The target is a Knr4/Smi1-like domain-containing protein from Gammaproteobacteria. Its binding site spans strands and neighbouring loops, mixing charged side chains with hydrophobic ones.

Target sequence: MNIDEFNSVFDKVKSAKPLWLEGEMDPKASDEAISDVESKLGVKFPSQFVEFVQSFGAGYFGFTNVFSVSSSSEWYFLDVLKQFSFPENFIPVSDDETGGYFGFLVKENMCSGAVYYWHSSEGVEPKLKYESFYDYLVEVALKK

The starting binder is a nanobody, with antigen-binding loops CDR1, CDR2 and CDR3: EVQLVESGGGLVQAGGSLRLSCVASGITISDDLMAWYRQPPGNERDWVATIGISSTYYADSVKGRFTVSRDNAKNTLYLQMNSLEPEDTATYYCWDPFDRIWGQGTLVTVSS

Predicted complex (target, then binder):
């Protein structure tokens, strides 16, 4: 789905289930904050992730969290990535609080548009779960 | 045209060895995350091994017997299979999770 379709779903959920979205989100990301994290990670984020953090921020969002490019965030990418060993070619952007992570595969420094799942207890490659970041957010964060 | 083509399968006695190859065309698999899967007769595909830039990972059932490797210059993925057991009988597939491409498979039969 695109950002307009995502916004439509978000507005419906916010209207019908405001308590699901009452949490305080991180500040909307600047171009500079995104570029800084991209440079330090050596990747380019997919367009839907960039659109999301610029329009909504990051951190707590519905029934999930989204890792943040804001250095003031509890979920700041560089702090989170220091704590664990992740598979090569994988950039996590959310965790499920069970040792599992949603994220992007990386090839030639470019993140995938699709969202993959990897669990720390298994030494297998990340598995395709959602075709796009907005599909992930709708299903997992917004329960639609 | 983009494809992965496996080869090197065949009939082998238990305790024997085979080396499988997966040649990529139309895409580059150099330093890409790549995997081997296998499908035993009448069963689902099972994960065998994964290779990243510098790391390798193996299913418990093949650890110590199988080695995944890659030749970036030849755009080719390998699976060296030693100490083969009848339970290793399967069609073996290479998988590129980023590009989401399967090979056509190569049959390995291990007789006792």
């Amino acid at each position: 789905m695109n950002i307009d379709e995502f916004n439509s779903v978000f507005d419906k959920v916010k209207s019908a289930k405001p308590l699901w979205l009452e949490g305080e989100m991180d500040p909307k990301a600047s171009d500079e904050a995104i570029s800084d994290v991209e440079s330090k990670l050596g990747v380019k984020f997919p367009s839907q992730f960039v659109e999301f953090v610029q329009s909504f921020g990051a951190g707590y969002f519905g029934f999930t969290n989204v890792f943040s490019v804001s250095s003031s965030s509890e979920w700041y990418f560089l702090d989170v990535l220091k704590q664990f060993s992740f598979p090569e070619n994988f950039i996590p952007v959310s965790d499920d609080e069970t040792g599992g992570y949603f994220g992007f595969l990386v090839k030639e420094n470019m993140c995938s548009g699709a969202v993959y799942y990897w669990h720390s207890s298994e030494g297998v490659e990340p598995k395709l779960k959602y075709e796009s970041f907005y599909d992930y957010l709708v299903e997992v964060a917004l329960k639609k | 045209e983009v494809q992965l083509v496996e080869s090197g399968g065949g009939l082998v006695q238990a305790g024997g060895s085979l080396r499988l190859s997966c040649v990529a065309s139309g895409i580059t698999i150099s330093d890409d995350l790549m995997a081997w899967y296998r499908q035993p007769p009448g069963n689902e595909r099972d994960w065998v091994a994964t290779i990243g830039i510098s790391s390798t990972y193996y299913a418990d059932s093949v650890k110590g017997r199988f080695t995944v490797s890659r030749d970036n210059a030849k755009n080719t993925l390998y699976l060296q299979m030693n100490s083969l057991e009848p339970e290793d009988t399967a069609t073996y597939y290479c998988w590129d999770p980023f590009d989401r491409i399967w090979g056509q498979g190569t049959l390995v039969t291990v007789s006792s």

Residues are numbered sequentially along each chain, not by an antibody scheme. All structures and changes in binding are computed predictions, unconfirmed by measurement. Each round makes swaps in the working design, the best so far, and is compared with it.

## Round 1: F98S

Binder Phe98, in CDR3, rests against target Leu105, Val106, Lys107 and Ser112. With F98S, the nanobody is predicted to bind far worse and cannot be placed reliably on the target. Serine is probably too small and polar to replace the ring on this largely nonpolar patch. The start remains the working design.

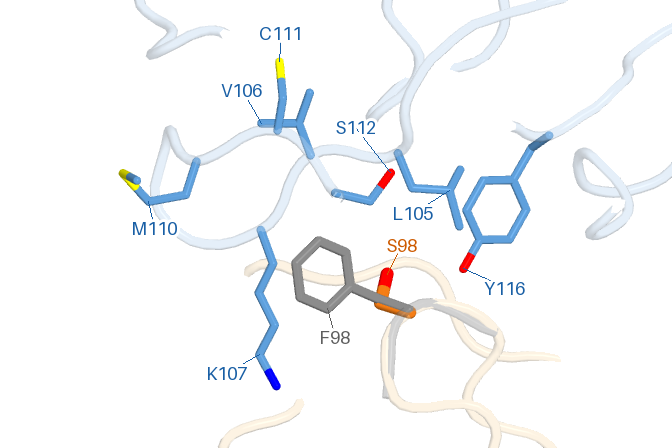
F98S near target Leu105, Val106, Lys107 and Ser112, with the old side chain gray, the new one orange and target residues blue. Dashes in these pictures mark polar contacts in a single prediction; a bond that most other predictions lack is treated as absent in the text.

## Round 2: I53Y and P97L

I53Y changes a CDR2 residue with a backbone hydrogen bond to target Glu88. P97L replaces a CDR3 proline that touches target Leu105 and Glu125 and bonds through its backbone to Tyr116. The variant is a much poorer predicted binder, and both swaps are dropped. No dependable complex emerges. Losing proline's rigid ring may loosen CDR3, but either swap could be responsible.

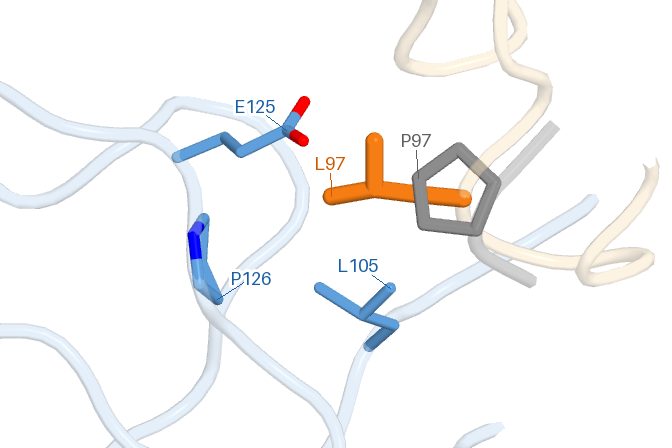
P97L beside target Leu105, Glu125 and Pro126.

## Round 3: F98D

F98D puts a carboxylate where the binder's ring meets target Leu105 through Lys107. This design underperforms badly in silico, so Phe98 stays. Its position on the target is uncertain. Aspartate could in principle pair with the lysine, but that apparently cannot repay the lost hydrophobic contact.

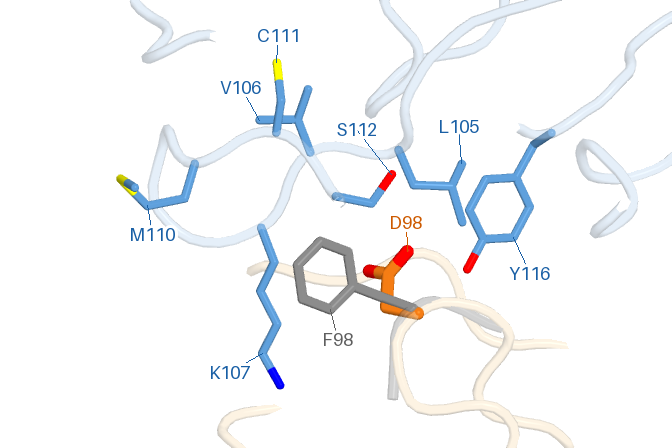
F98D with target Leu105, Val106, Lys107 and Ser112.

## Round 4: D32W and Y57M

D32W replaces a CDR1 aspartate that lies against target Lys107 and forms a salt bridge with it. Y57M alters a CDR2 tyrosine that only grazes target Pro87 and Gly123. Together they are predicted to bind far worse and are discarded. The model gives no trustworthy arrangement. Trading a charge pair for a bulky indole is a plausible cause, though the methionine may contribute.

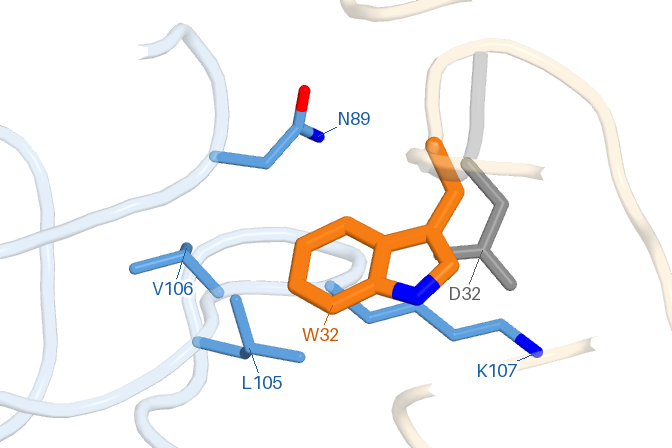
D32W near target Asn89, Leu105 and Lys107.

## Round 5: L33K and G52H

L33K adds charge in CDR1, where leucine contacts target Asn89 and Glu125. G52H adds a side chain in CDR2, where glycine skims target Glu88 and Asn89. The result is a far poorer predicted binder and is set aside. Its contacts cannot be assigned. Lysine may be costly to bury, or histidine may crowd the target loop.

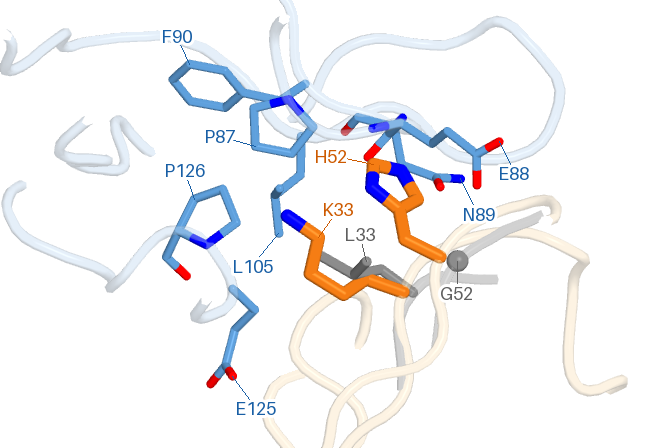
L33K and G52H among target Pro87, Glu88, Asn89 and Glu125.

## Round 6: P97W

P97W acts alone on the CDR3 proline next to target Leu105, Tyr116 and Glu125. In silico it underperforms by a wide margin, and proline is retained. No clear binding mode remains. The position seems to favor proline's compact shape and constrained backbone, and tryptophan offers neither.

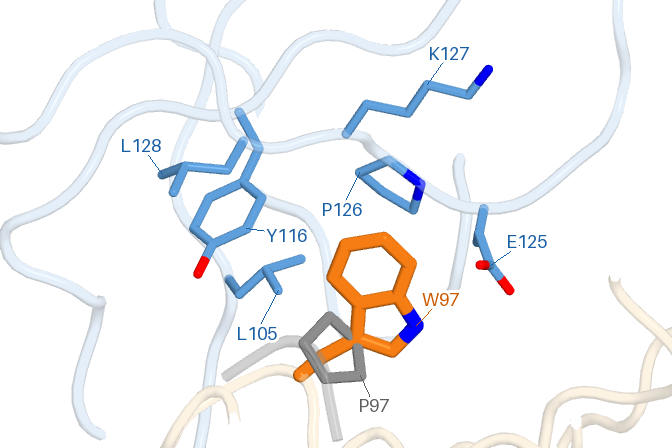
P97W beside target Leu105, Tyr116, Glu125 and Pro126.

## Round 7: S54T and F98W

S54T adds a methyl group to a CDR2 serine whose backbone and side chain hydrogen-bond to target Glu88. F98W enlarges the CDR3 ring lying on target Leu105 through Lys107 and Ser112. Predicted binding is about the same, so neither is adopted.

Binder Thr54 preserves the bonds to Glu88. Trp98 keeps the old contacts and also reaches target Met110 and Cys111, while binder Pro97 loses touch with target Leu105. Compared with serine and aspartate, this suggests that position 98 needs a large hydrophobic side chain, with no evident gain from going beyond phenylalanine.

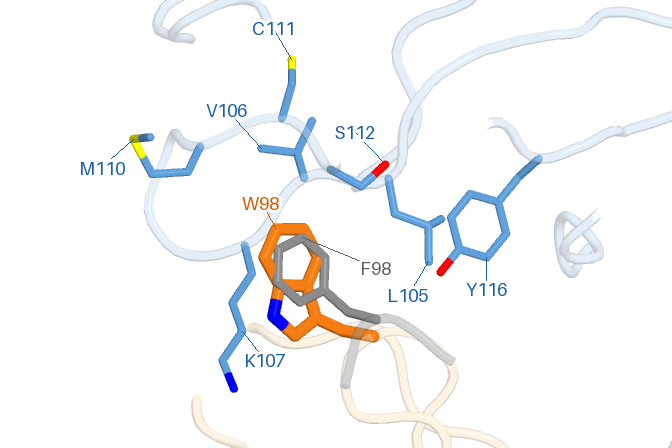
F98W with target Leu105, Lys107, Met110, Cys111 and Ser112.

## Round 8: L33S and S54R

L33S shortens the CDR1 leucine touching target Asn89 and Glu125, and S54R replaces the CDR2 hydroxyl bonded to target Glu88. This pair is predicted to bind much worse and is not kept. The nanobody finds no convincing placement. Lost leucine packing could be the cause, as could an arginine too long for serine's close hydrogen bond.

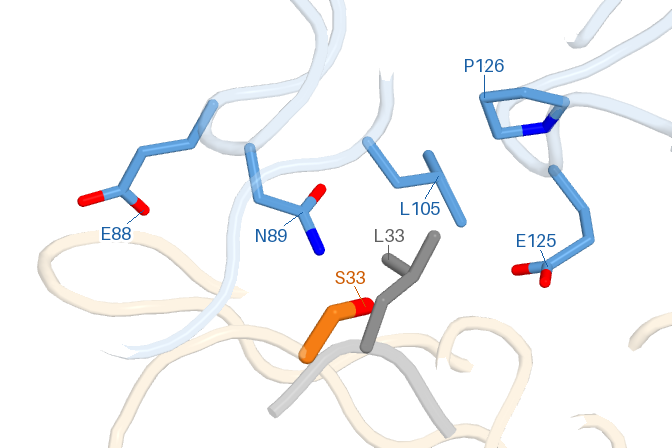
L33S near target Glu88, Asn89 and Glu125.

## Round 9: T28H and G52R

T28H changes a CDR1 threonine with a backbone hydrogen bond to target Lys107. G52R replaces the CDR2 glycine at the edge of target Glu88 and Asn89. A much poorer predicted binder results, leaving the working design unchanged. The modelled interface is unreliable. As in round 5, position 52 may lack room for a large side chain, but the accompanying swap clouds that reading.

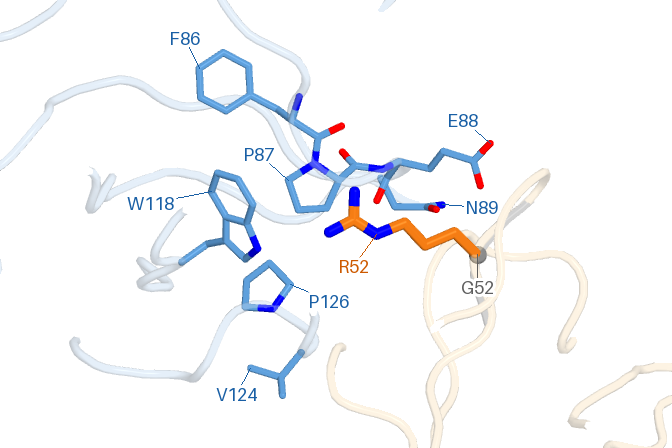
G52R among target Pro87, Glu88, Asn89 and Trp118.

## Round 10: F98D and D99A

In CDR3, F98D removes the ring from the patch around target Leu105, and D99A removes a salt bridge to target Lys107. The combination underperforms severely in silico and is dropped. It has no well-defined pose. Since F98D alone already does great harm, this says little about binder Asp99.

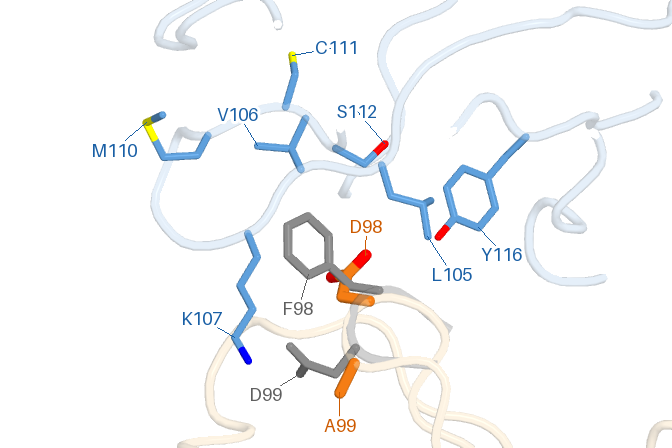
F98D and D99A beside target Leu105, Val106, Lys107 and Ser112.

## Round 11: L33D

L33D places an acid where the CDR1 leucine meets target Asn89 and Glu125. It is probably a poorer predicted binder, so leucine stays. The nanobody docks differently, with its Asp33 hydrogen-bonded to target Tyr116. Lost hydrophobic contact, perhaps with repulsion from Glu125, may disfavor the original pose. A new hydrogen bond need not mean a better interface.

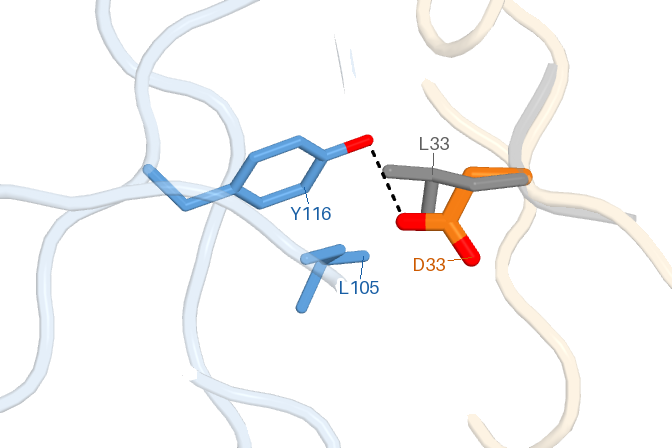
L33D with target Leu105 and Tyr116.

## Round 12: W95K

W95K replaces a CDR3 tryptophan that donates a hydrogen bond to target Glu125. The variant is predicted to bind far worse and is not carried forward. Its docking is too uncertain to read. Although lysine complements glutamate in charge, it probably cannot supply the indole's rigid bulk at the base of the loop.

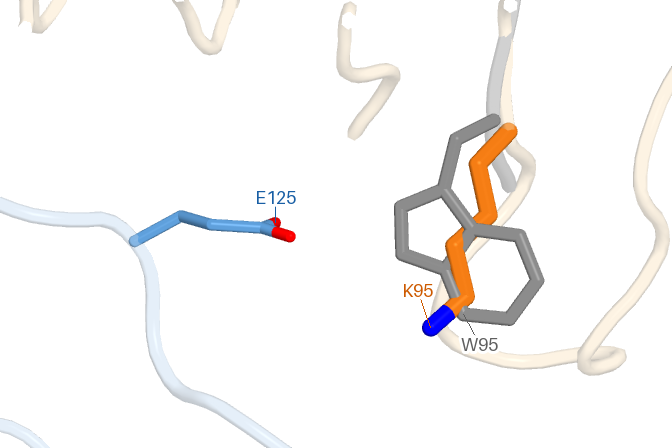
W95K next to target Glu125.

## Round 13: I53F

I53F puts an aromatic ring on the CDR2 position whose backbone bonds to target Glu88. It outperforms the start in silico and becomes the working design. Binder Phe53 keeps that bond and adds a backbone hydrogen bond to target Asn89. A phenyl ring cannot make such a bond itself, so it may help by settling CDR2 against the target loop. This also casts suspicion on P97L in round 2, although tyrosine is not tested alone at position 53.

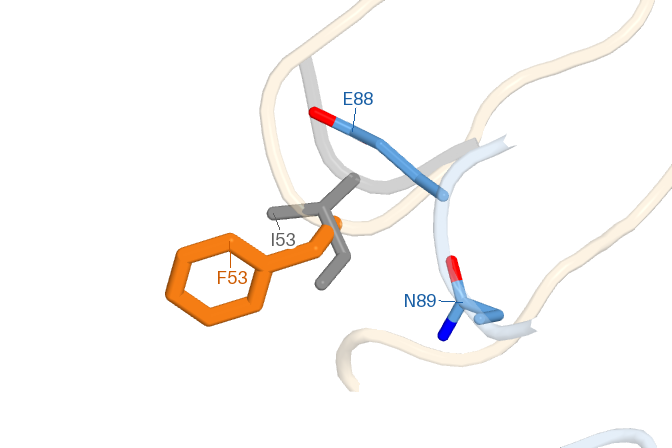
I53F beside target Glu88 and Asn89.

## Round 14: G52E and P97T

G52E adds an acid at the CDR2 glycine near target Glu88 and Asn89. P97T replaces the CDR3 proline contacting target Leu105, Tyr116 and Glu125. Against the Phe53 working design, this is a far poorer predicted binder, and neither swap survives.

The pose shifts. Binder Glu52 touches target Pro87 and bonds to the backbone of Val124. Binder Thr97 keeps the backbone bond to target Tyr116, lies against Leu105, Tyr116 and Pro126, and bonds to the Pro126 backbone. Binder Leu33 trades target Asn89 for Val124 and Pro126, binder Ala35 also meets Pro126, and binder Tyr37 loses its bonds to target Glu125 and Lys127. These contacts do not clearly explain the drop. Replacing glycine and proline, both with unusual backbone preferences, may disturb the loops.

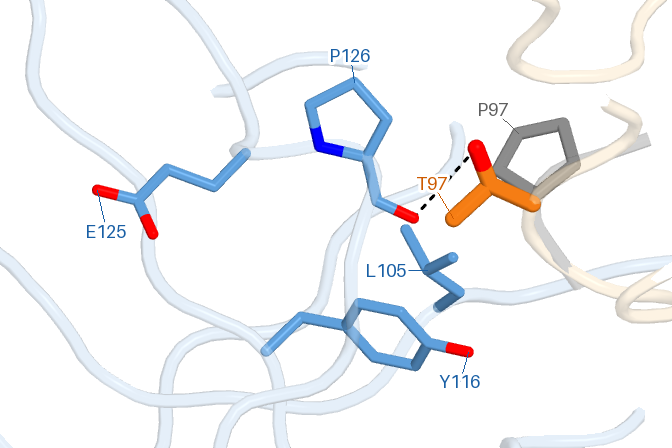
P97T with target Leu105, Tyr116, Glu125 and Pro126.

## Round 15: D31N

D31N neutralizes a CDR1 aspartate whose backbone bonds to target Asn89. The design is predicted to bind much worse, so Asp31 remains. Binder Asn31 retains the backbone bond, while a salt bridge between binder Asp96 and target Lys107 disappears. The charge may matter indirectly, but the contacts alone do not account for so large an effect.

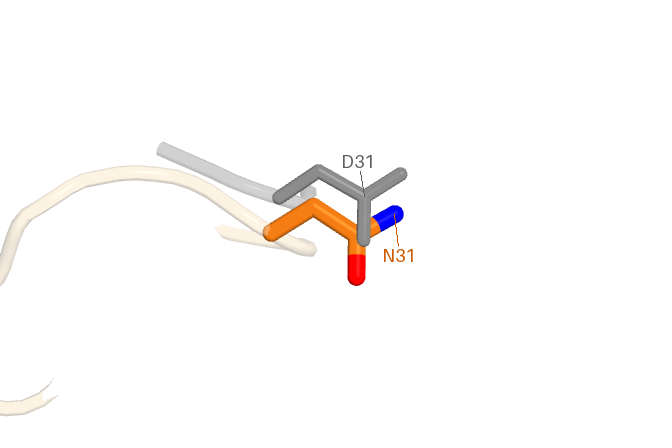
D31N on the binder, with no target residue close enough to be drawn.

## Round 16: A35G and D96V

A35G trims a CDR1 alanine that just brushes target Glu125, and D96V removes the CDR3 aspartate paired with target Lys107. The variant is a better predicted binder, and both swaps join the working design.

Neither new residue contacts the target consistently, but the pose shifts. Binder Leu33 gains target Pro87 and Val124, and binder Tyr37 bonds to the Val124 backbone instead of Glu125 and Lys127. Binder Thr28 loses its backbone bond to target Lys107. The benefit probably comes from reseating the nanobody, and cannot be assigned to either swap. The Asp96 salt bridge is dispensable here, which makes it a doubtful explanation for round 15.

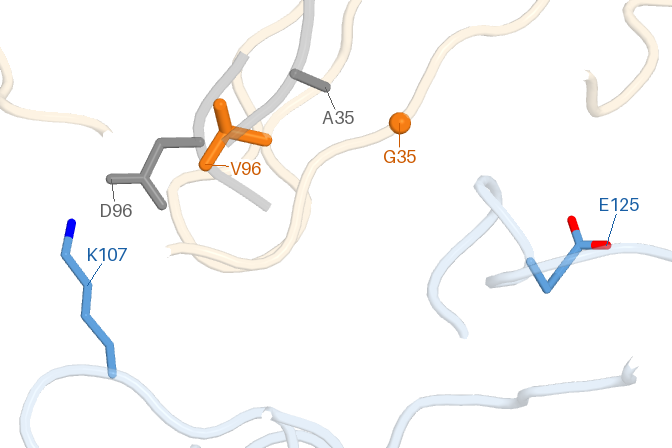
D96V and A35G with target Lys107 and Glu125.

## What the target wants

The best design carries A35G, I53F and D96V, and is predicted to bind far better than the start, with a confidently modelled interface.

Final sequence: EVQLVESGGGLVQAGGSLRLSCVASGITISDDLMGWYRQPPGNERDWVATIGFSSTYYADSVKGRFTVSRDNAKNTLYLQMNSLEPEDTATYYCWVPFDRIWGQGTLVTVSS

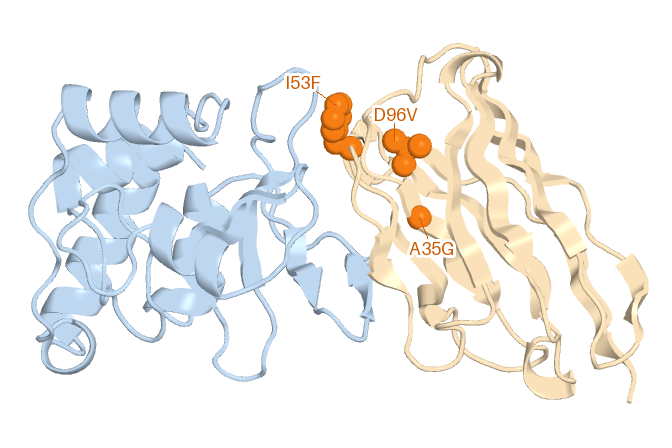
The whole final complex, with the target pale blue, the binder pale orange and side chains that differ from the start as orange spheres.

In CDR3, the predictions favor an aromatic residue at 98 against target Leu105 through Lys107 and Ser112. They also favor proline at 97 beside target Leu105 and Tyr116, and tryptophan at 95 over target Val124 through Pro126. Complementary charges border this patch: binder Asp32 and Asp99 pair with target Lys107, and binder Arg100 with target Glu131.

Target Glu88 and Asn89 are held by backbone hydrogen bonds from binder positions 31 and 53 to 55. Here the models favor aspartate at 31, phenylalanine at 53 and a small hydroxyl side chain at 54, with hydrophobic Leu33 spanning target Pro87, Asn89 and Val124. Binder Thr50 and Tyr57 cover target Trp118, while framework Tyr37, Trp47 and Trp102 line the target stretch from Ser120 to Pro126.

The predictions argue against small polar residues at binder position 98, tryptophan at 97, lysine at 95, asparagine at 31 and probably an acid at 33. Gly52 is safest left alone, though it is only ever changed alongside another swap. The predicted gains come with the central side chains intact, from swaps that appear to adjust how the binder sits on the target.